Ribosomal protein bS6 from Verrucomicrobiota poses a mixed chemical problem: its strands expose hydrophobic side chains beside charged ones, so a binder must cover greasy surface while accommodating groups that prefer water. All structures and binding changes here are computed predictions, not observations.

Target: MKRYEGLFILNGSITKEDTIKEVIEKITQEIIAVGGRVETIQKMDKRPFARVANKKHTSGYYVNFVFECQPTVLANLRNKFAFDEQIFRIIFTCASKKSLAVANEEKQKQ

The starting minibinder has 68 residues, with two helices joined by a long loop: SSAIEELVAKYRRIFEKIRASPDGVVVEDDDEGGVVVRPNKPSPDARAFALEALAPLYLWRLRRLLSQ

The predicted pose of the binder on its target:
């Protein structure tokens, strides 16, 4: 298990909060389905793109997920969203390890 | 302060790796806690978009740490 951050850029045409919540839940369930675990969800609001390369997409809703999964399933997770019209882009990065988390990592419960 | 230093170091490394990568960027994970950057859909502007998207995330996280 490794900690990752996934920056999910949702389709800017999504304006209703309930729809955003539904997409967030869908992403959460897909992470769980590949054996992962969601740690934190950080909503960053709608932001215009500095460069408009696609006429359909001039803005996006940014949501950052901090989650754990096996490194080997990360490509599968990305591919599950490849055909999702609600998710414009995904960028994965490695998450920093928490200070002192090594001492409690195996015993930590929610 | 330590959390801020970790955040700065993480994003400095990420941005350096992306800038050094070709267009259509794939930056792999390594044993030293490297960066995984994969666009959801291939694009000739994938590197530029990754930098553009990650900079606001970095600043948003930095602002939250500074306000604690």
């Amino acid at each position: 298990m490794k900690r990752y951050e996934g920056l999910f850029i949702l389709n800017g045409s999504i304006t209703k909060e309930d729809t955003i919540k539904e997409v967030i839940e869908k992403i959460t369930q897909e992470i769980i389905a590949v054996g992962g675990r969601v740690e934190t969800i950080q909503k960053m609001d709608k932001r215009p793109f500095a460069r408009v390369a696609n006429k359909k997409h001039t803005s996006g809703y940014y949501v950052n997920f901090v989650f754990e999964c096996q490194p080997t399933v990360l490509a599968n997770l990305r591919n599950k969203f490849a055909f999702d019209e609600q998710i414009f882009r995904i960028i994965f990065t490695c998450a920093s390890k928490k200070s002192l988390a090594v001492a409690n990592e195996e015993k930590q419960k929610q | 302060s330590s959390a801020i230093e970790e955040l700065v170091a993480k994003y400095r490394r990420i941005f350096e790796k992306i800038r050094a990568s070709p267009d259509g960027v794939v930056v792999e994970d390594d044993d030293e806690g490297g960066v995984v950057v994969r666009p959801n859909k291939p694009s000739p502007d994938a590197r530029a978009f990754a930098l553009e998207a990650l900079a606001p995330l970095y600043l948003w996280r930095l602002r939250r740490l500074l306000s604690q």

## Mutant 1: Lys10Arg/Phe49Leu

In the binder's first helix, Lys10 forms a salt bridge with target Glu5 and hydrogen-bonds to the Cys94 backbone. In the second, Phe49 rests against target Ile9, Phe49, Phe88 and Arg89. Predicted affinity is essentially unchanged, so the start remains the running best. Arg10 adds a hydrogen bond to target Thr93, while Leu49 retains only Arg89; gain and loss may cancel.

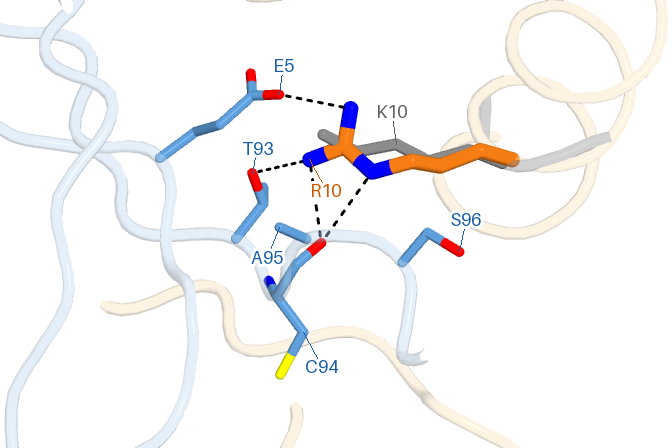
Lys10Arg near target Glu5, Thr93 and Cys94, with the old side chain gray, the new orange and target residues blue. The close-ups each come from a single predicted structure, whose polar contacts are dashed; a bond that most other predictions lack is treated as absent in the text.

## Mutant 2: Phe49Ile

This swap replaces the same ring alone. It is computed to be neutral and is dropped. Ile49 touches only target Arg89, suggesting that the ring's wider contacts are dispensable.

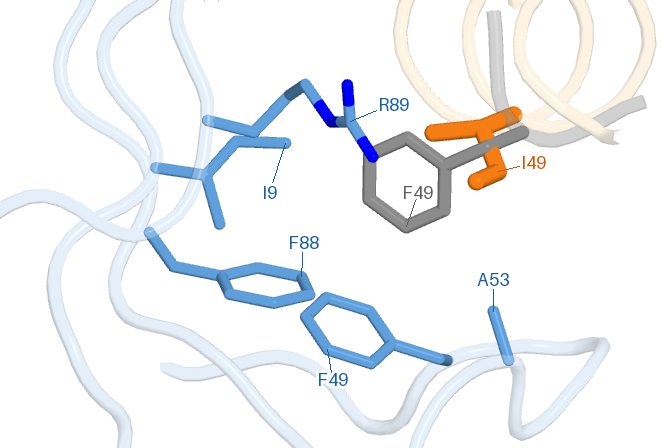
Phe49Ile beside target Ile9, Phe49, Phe88 and Arg89.

## Mutant 3: Val36Leu/Arg61His

Loop residue Val36 pairs backbones with target Thr93, and second-helix Arg61 forms a salt bridge with target Glu5. The pair is expected to enhance affinity and becomes the running best. Leu36 pairs with target Phe92 instead, while His61 hydrogen-bonds to Glu5. The loop may align better along the strand, though neither swap is isolated.

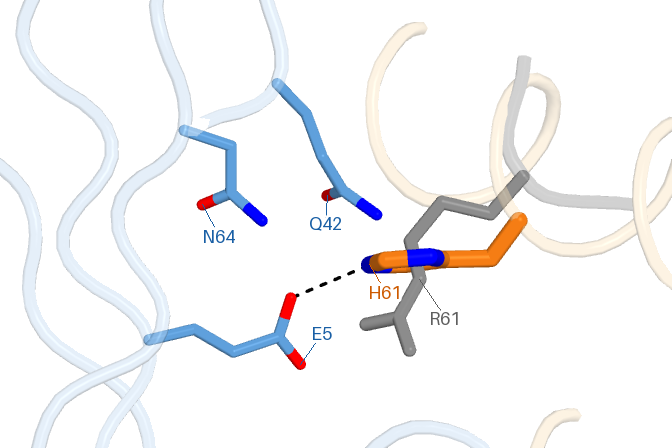
Arg61His near target Glu5, Gln42 and Asn64.

## Mutant 4: Val37Leu/Asp45Glu

Val37 in the loop grazes target Phe92; Asp45 in the second helix pairs with the charge of target Arg89. Predicted affinity holds steady, and neither swap is kept. Leu37 brushes target Ile91 and Phe92, and Glu45 only skims Ala53, so the lost salt bridge may be worth little.

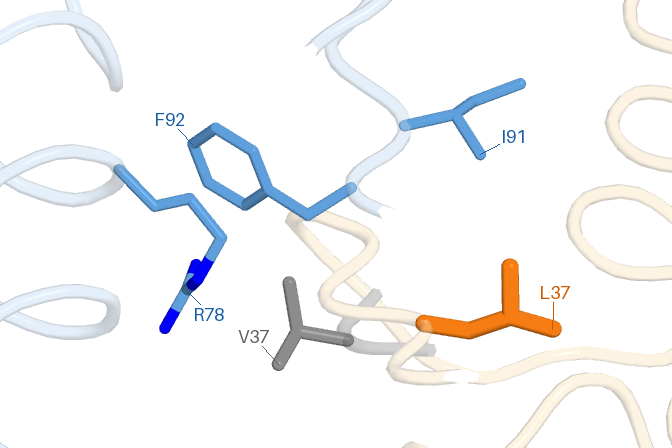
Val37Leu beside target Arg78, Ile91 and Phe92.

## Mutant 5: Glu28Trp

Loop residue Glu28 has no lasting contact with the target. No affinity change is expected, and the running best stands. Trp28 finds no partner either, which probably explains the indifference.

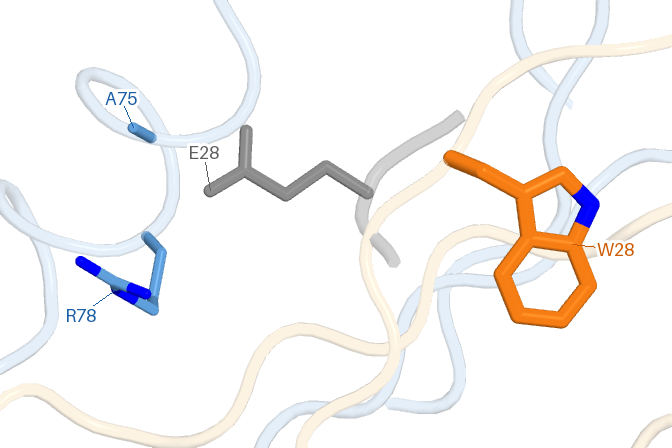
Glu28Trp with target Ala75 and Arg78.

## Mutant 6: Leu36Ile/Lys41Glu

In the loop, Leu36 pairs backbones with target Phe92, and Lys41 just reaches target Ala82. The mutant is computed to be neutral and is set aside. Ile36 preserves the backbone bond, plausibly what matters, while Glu41 merely grazes target Arg89.

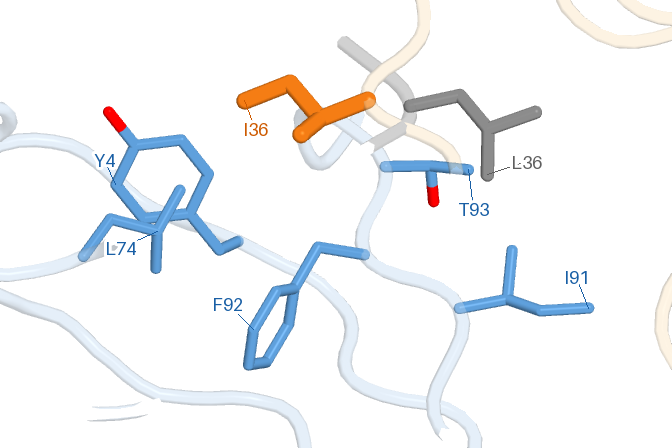
Leu36Ile among target Tyr4, Phe92 and Thr93.

## Mutant 7: Lys41Trp/Trp60Ser

Lys41 skims target Ala82, while second-helix Trp60 lies against target Met44. Predicted affinity decreases sharply, and both swaps are discarded. The mutant cannot be placed reliably, so its contacts are unknown. Uncovering Met44 is a plausible cause, but the bulky Trp41 may contribute.

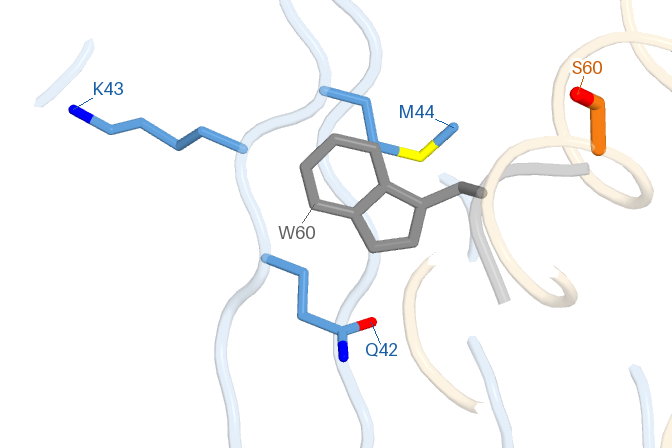
Trp60Ser, laid onto the earlier design's pose, near target Gln42, Lys43 and Met44.

## Mutant 8: Gly33Met/Phe49His

Loop residue Gly33 brushes target Cys94, and binder Phe49 occupies the patch around target Phe88. Expected affinity stays about level, so neither swap carries forward. Met33 has no stable partner. His49 leans on and hydrogen-bonds to target Arg89, again suggesting a tolerant position.

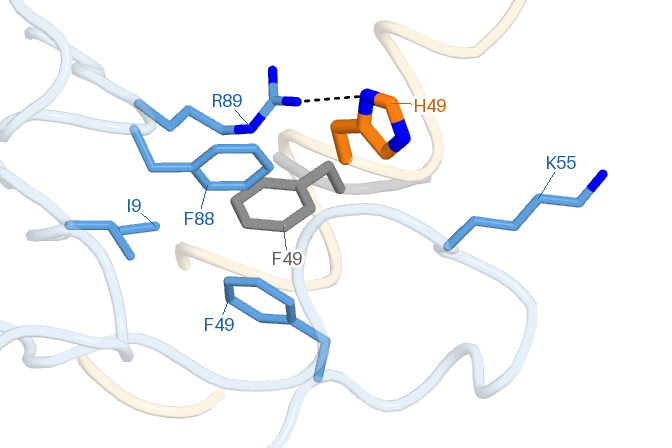
Phe49His beside target Ile9, Phe49, Phe88 and Arg89.

## Mutant 9: Leu54Tyr/Arg64Asn

On the second helix, Leu54 contacts target Ile91 and Arg64 contacts target Val102. The combination is computed to be unfavorable and is dropped. No dependable bound structure emerges. Tyrosine may crowd the strand, or the shorter asparagine may lose Val102.

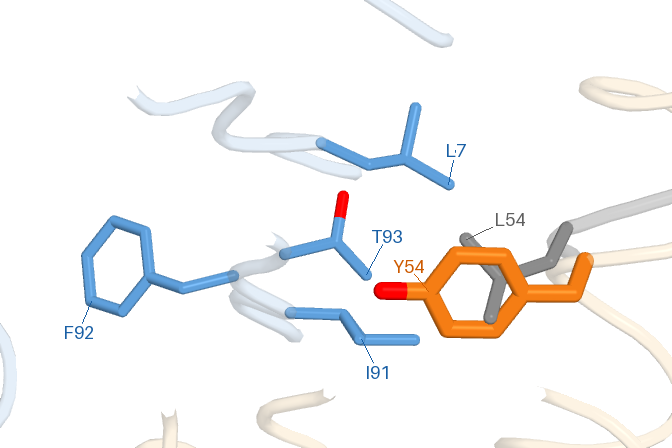
Leu54Tyr near target Leu7, Ile91 and Thr93.

## Mutant 10: Lys10Gln

In the running best, Lys10 makes a salt bridge to target Glu5 and hydrogen bonds to Thr93 and the Cys94 backbone. Predicted affinity increases, and the swap is kept. Gln10 retains the Cys94 bond and settles against target Ser96, giving up the other partners. Since arginine brings no gain alongside Phe49Leu, a neutral amide may be cheaper to bury here than a positive charge.

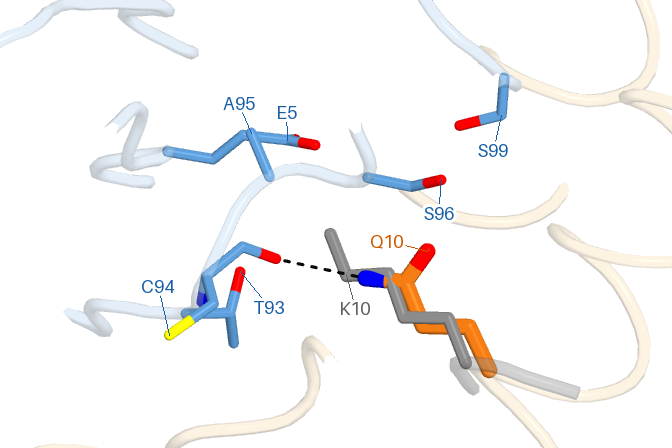
Lys10Gln near target Glu5, Cys94 and Ser96.

## Mutant 11: Val37Met

Val37 now nestles against target Arg78 and Phe92 and pairs backbones with the latter. The swap is expected to reduce affinity and is rejected. Met37 keeps the packing but loses the backbone bond, and binder Ser43 releases target Arg89. Leucine is tolerated in an earlier background, so methionine's longer, unbranched chain may be what unsettles the loop.

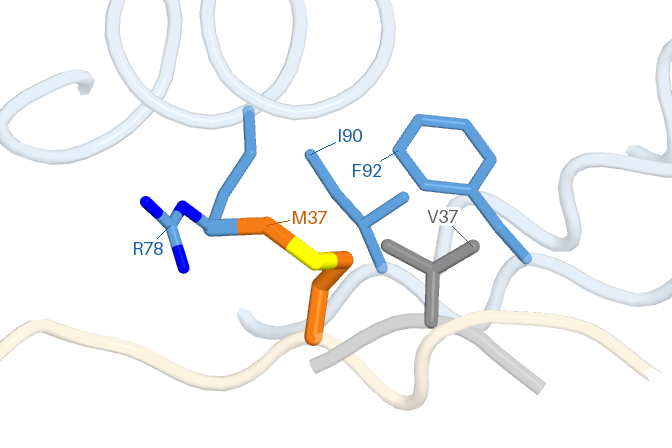
Val37Met, with the old binder laid onto the new pose, beside target Arg78, Ile90 and Phe92.

## Mutant 12: Ser43Gly/Leu57Gln

Loop residue Ser43 hydrogen-bonds to target Arg89; second-helix Leu57 sits among target Leu7, Met44 and Asn64. Predicted affinity decreases, leaving the running best in place. Gly43 loses its partner, and Gln57 trades packing for a hydrogen bond to target Glu5. That bond apparently cannot repay the combined losses.

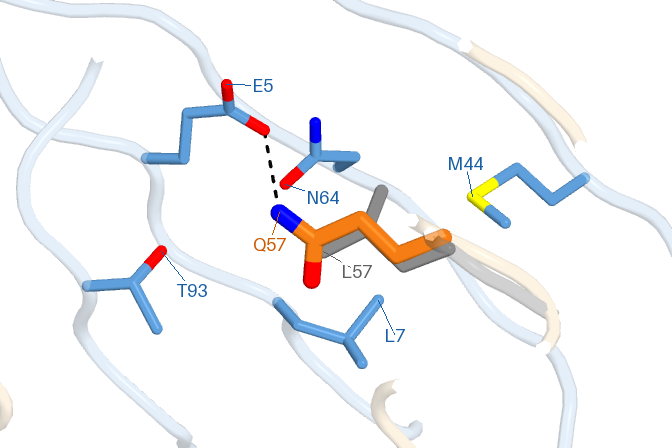
Leu57Gln among target Glu5, Leu7, Met44 and Asn64.

## Mutant 13: Pro39Leu

Pro39 in the loop makes glancing contact with target Arg78 and Ile90. This swap is computed to be favorable and joins the running best. Leu39 rests on target Ile91, probably extending the hydrophobic cover. The first helix's contacts also shift: binder Glu6 gains target Ser99 and Val102, while Gln10 exchanges its Cys94 bond for contact with Ala95.

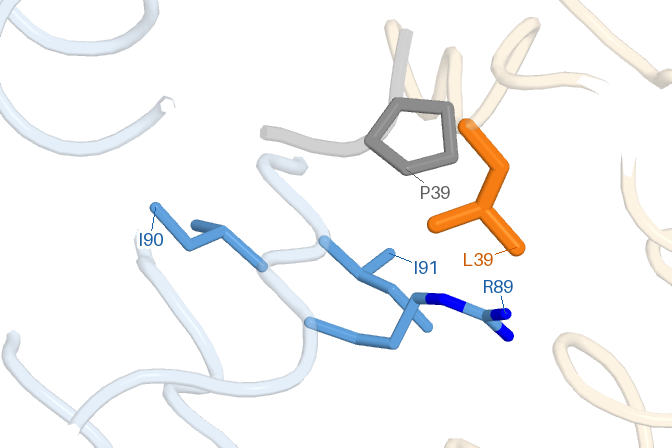
Pro39Leu beside target Arg89, Ile90 and Ile91.

## Mutant 14: Gly33Asp

Gly33 now lightly meets target Ser96. Aspartate is expected to reduce affinity, so glycine stays. Asp33 finds no steady partner, and binder Ala3 and Glu6 lose contacts with target Ser99, Val102 and Glu106, despite gains elsewhere. With methionine tolerated in mutant 8, extra charge in an acidic loop seems likelier to blame than size.

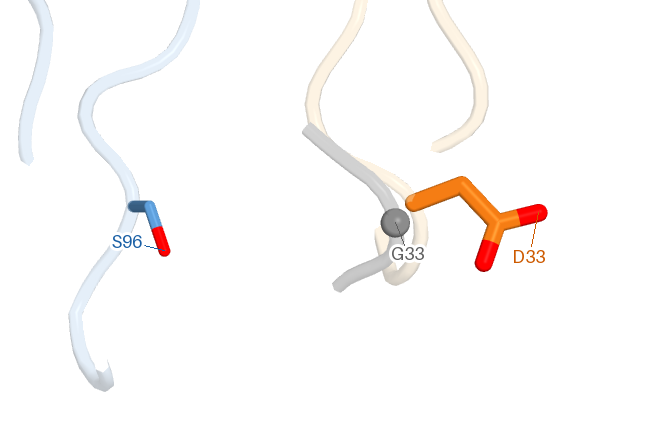
Gly33Asp near target Ser96.

## Mutant 15: Asp30Asn/Leu54Val

Loop residue Asp30 forms a salt bridge with target Lys2 and touches Cys94; Leu54 lies on target Ile91. Predicted affinity decreases greatly, and the pair is discarded. Asn30 scarcely reaches Lys2, Val54 still meets Ile91, and the same Ala3 and Glu6 contacts vanish. The broken salt bridge is a likely cause, though shortening Leu54 may also cost.

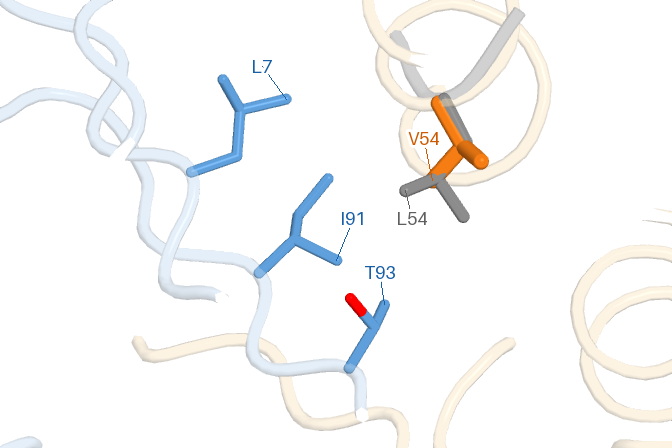
Leu54Val near target Leu7, Ile91 and Thr93.

## Mutant 16: Pro56Val/Trp60Phe

In the second helix, Pro56 contacts target Arg47 and Tyr62, and Trp60 covers target Gln42 and Met44. Together the swaps are expected to enhance affinity, and both are kept. The partners are unchanged, so contacts do not explain the gain. Removing proline may steady the helix, or the smaller ring may fit better.

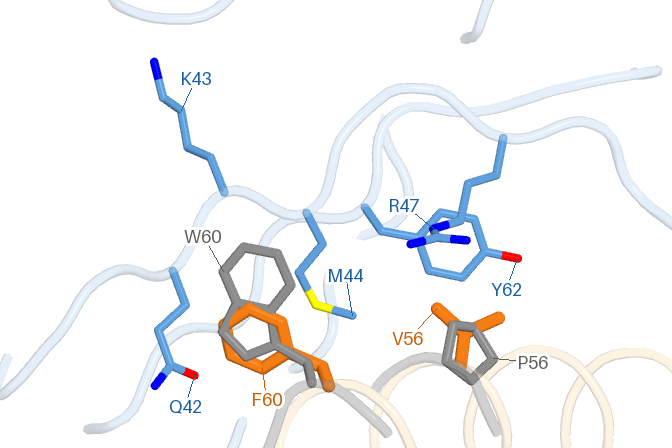
Pro56Val/Trp60Phe against target Gln42, Met44, Arg47 and Tyr62.

## What the target wants

The overall best carries Lys10Gln/Val36Leu/Pro39Leu/Pro56Val/Trp60Phe/Arg61His, with predicted affinity far above the start and a confidently modelled interface: SSAIEELVAQYRRIFEKIRASPDGVVVEDDDEGGVLVRLNKPSPDARAFALEALAVLYLFHLRRLLSQ

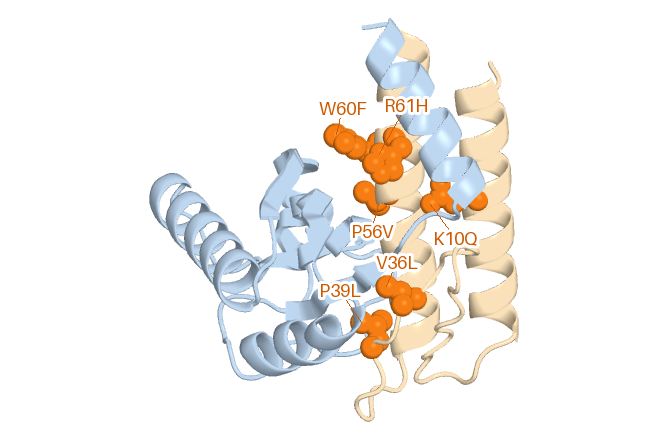
The final complex, with the target pale blue, the binder pale orange and changed side chains as orange spheres.

The predictions favor a binder loop that pairs backbones with target Phe92 and Cys94, with aliphatic side chains at binder positions 36, 37 and 39. The second helix supplies hydrophobic cover: Leu54 on target Ile91, Val56 on Arg47 and Tyr62, Leu57 on Leu7 and Met44, and an aromatic ring at 60 on Met44. Around these, the favored polar residues are a neutral amide at binder position 10, His61 facing target Glu5, and Asp30 facing target Lys2. Binder positions 28 and 49 appear forgiving.

The predictions disfavor methionine at binder position 37 and added negative charge at 33. On the less certain evidence of paired swaps, they also argue against neutralizing Asp30, resizing Leu54, or putting polar side chains at 57 and 60.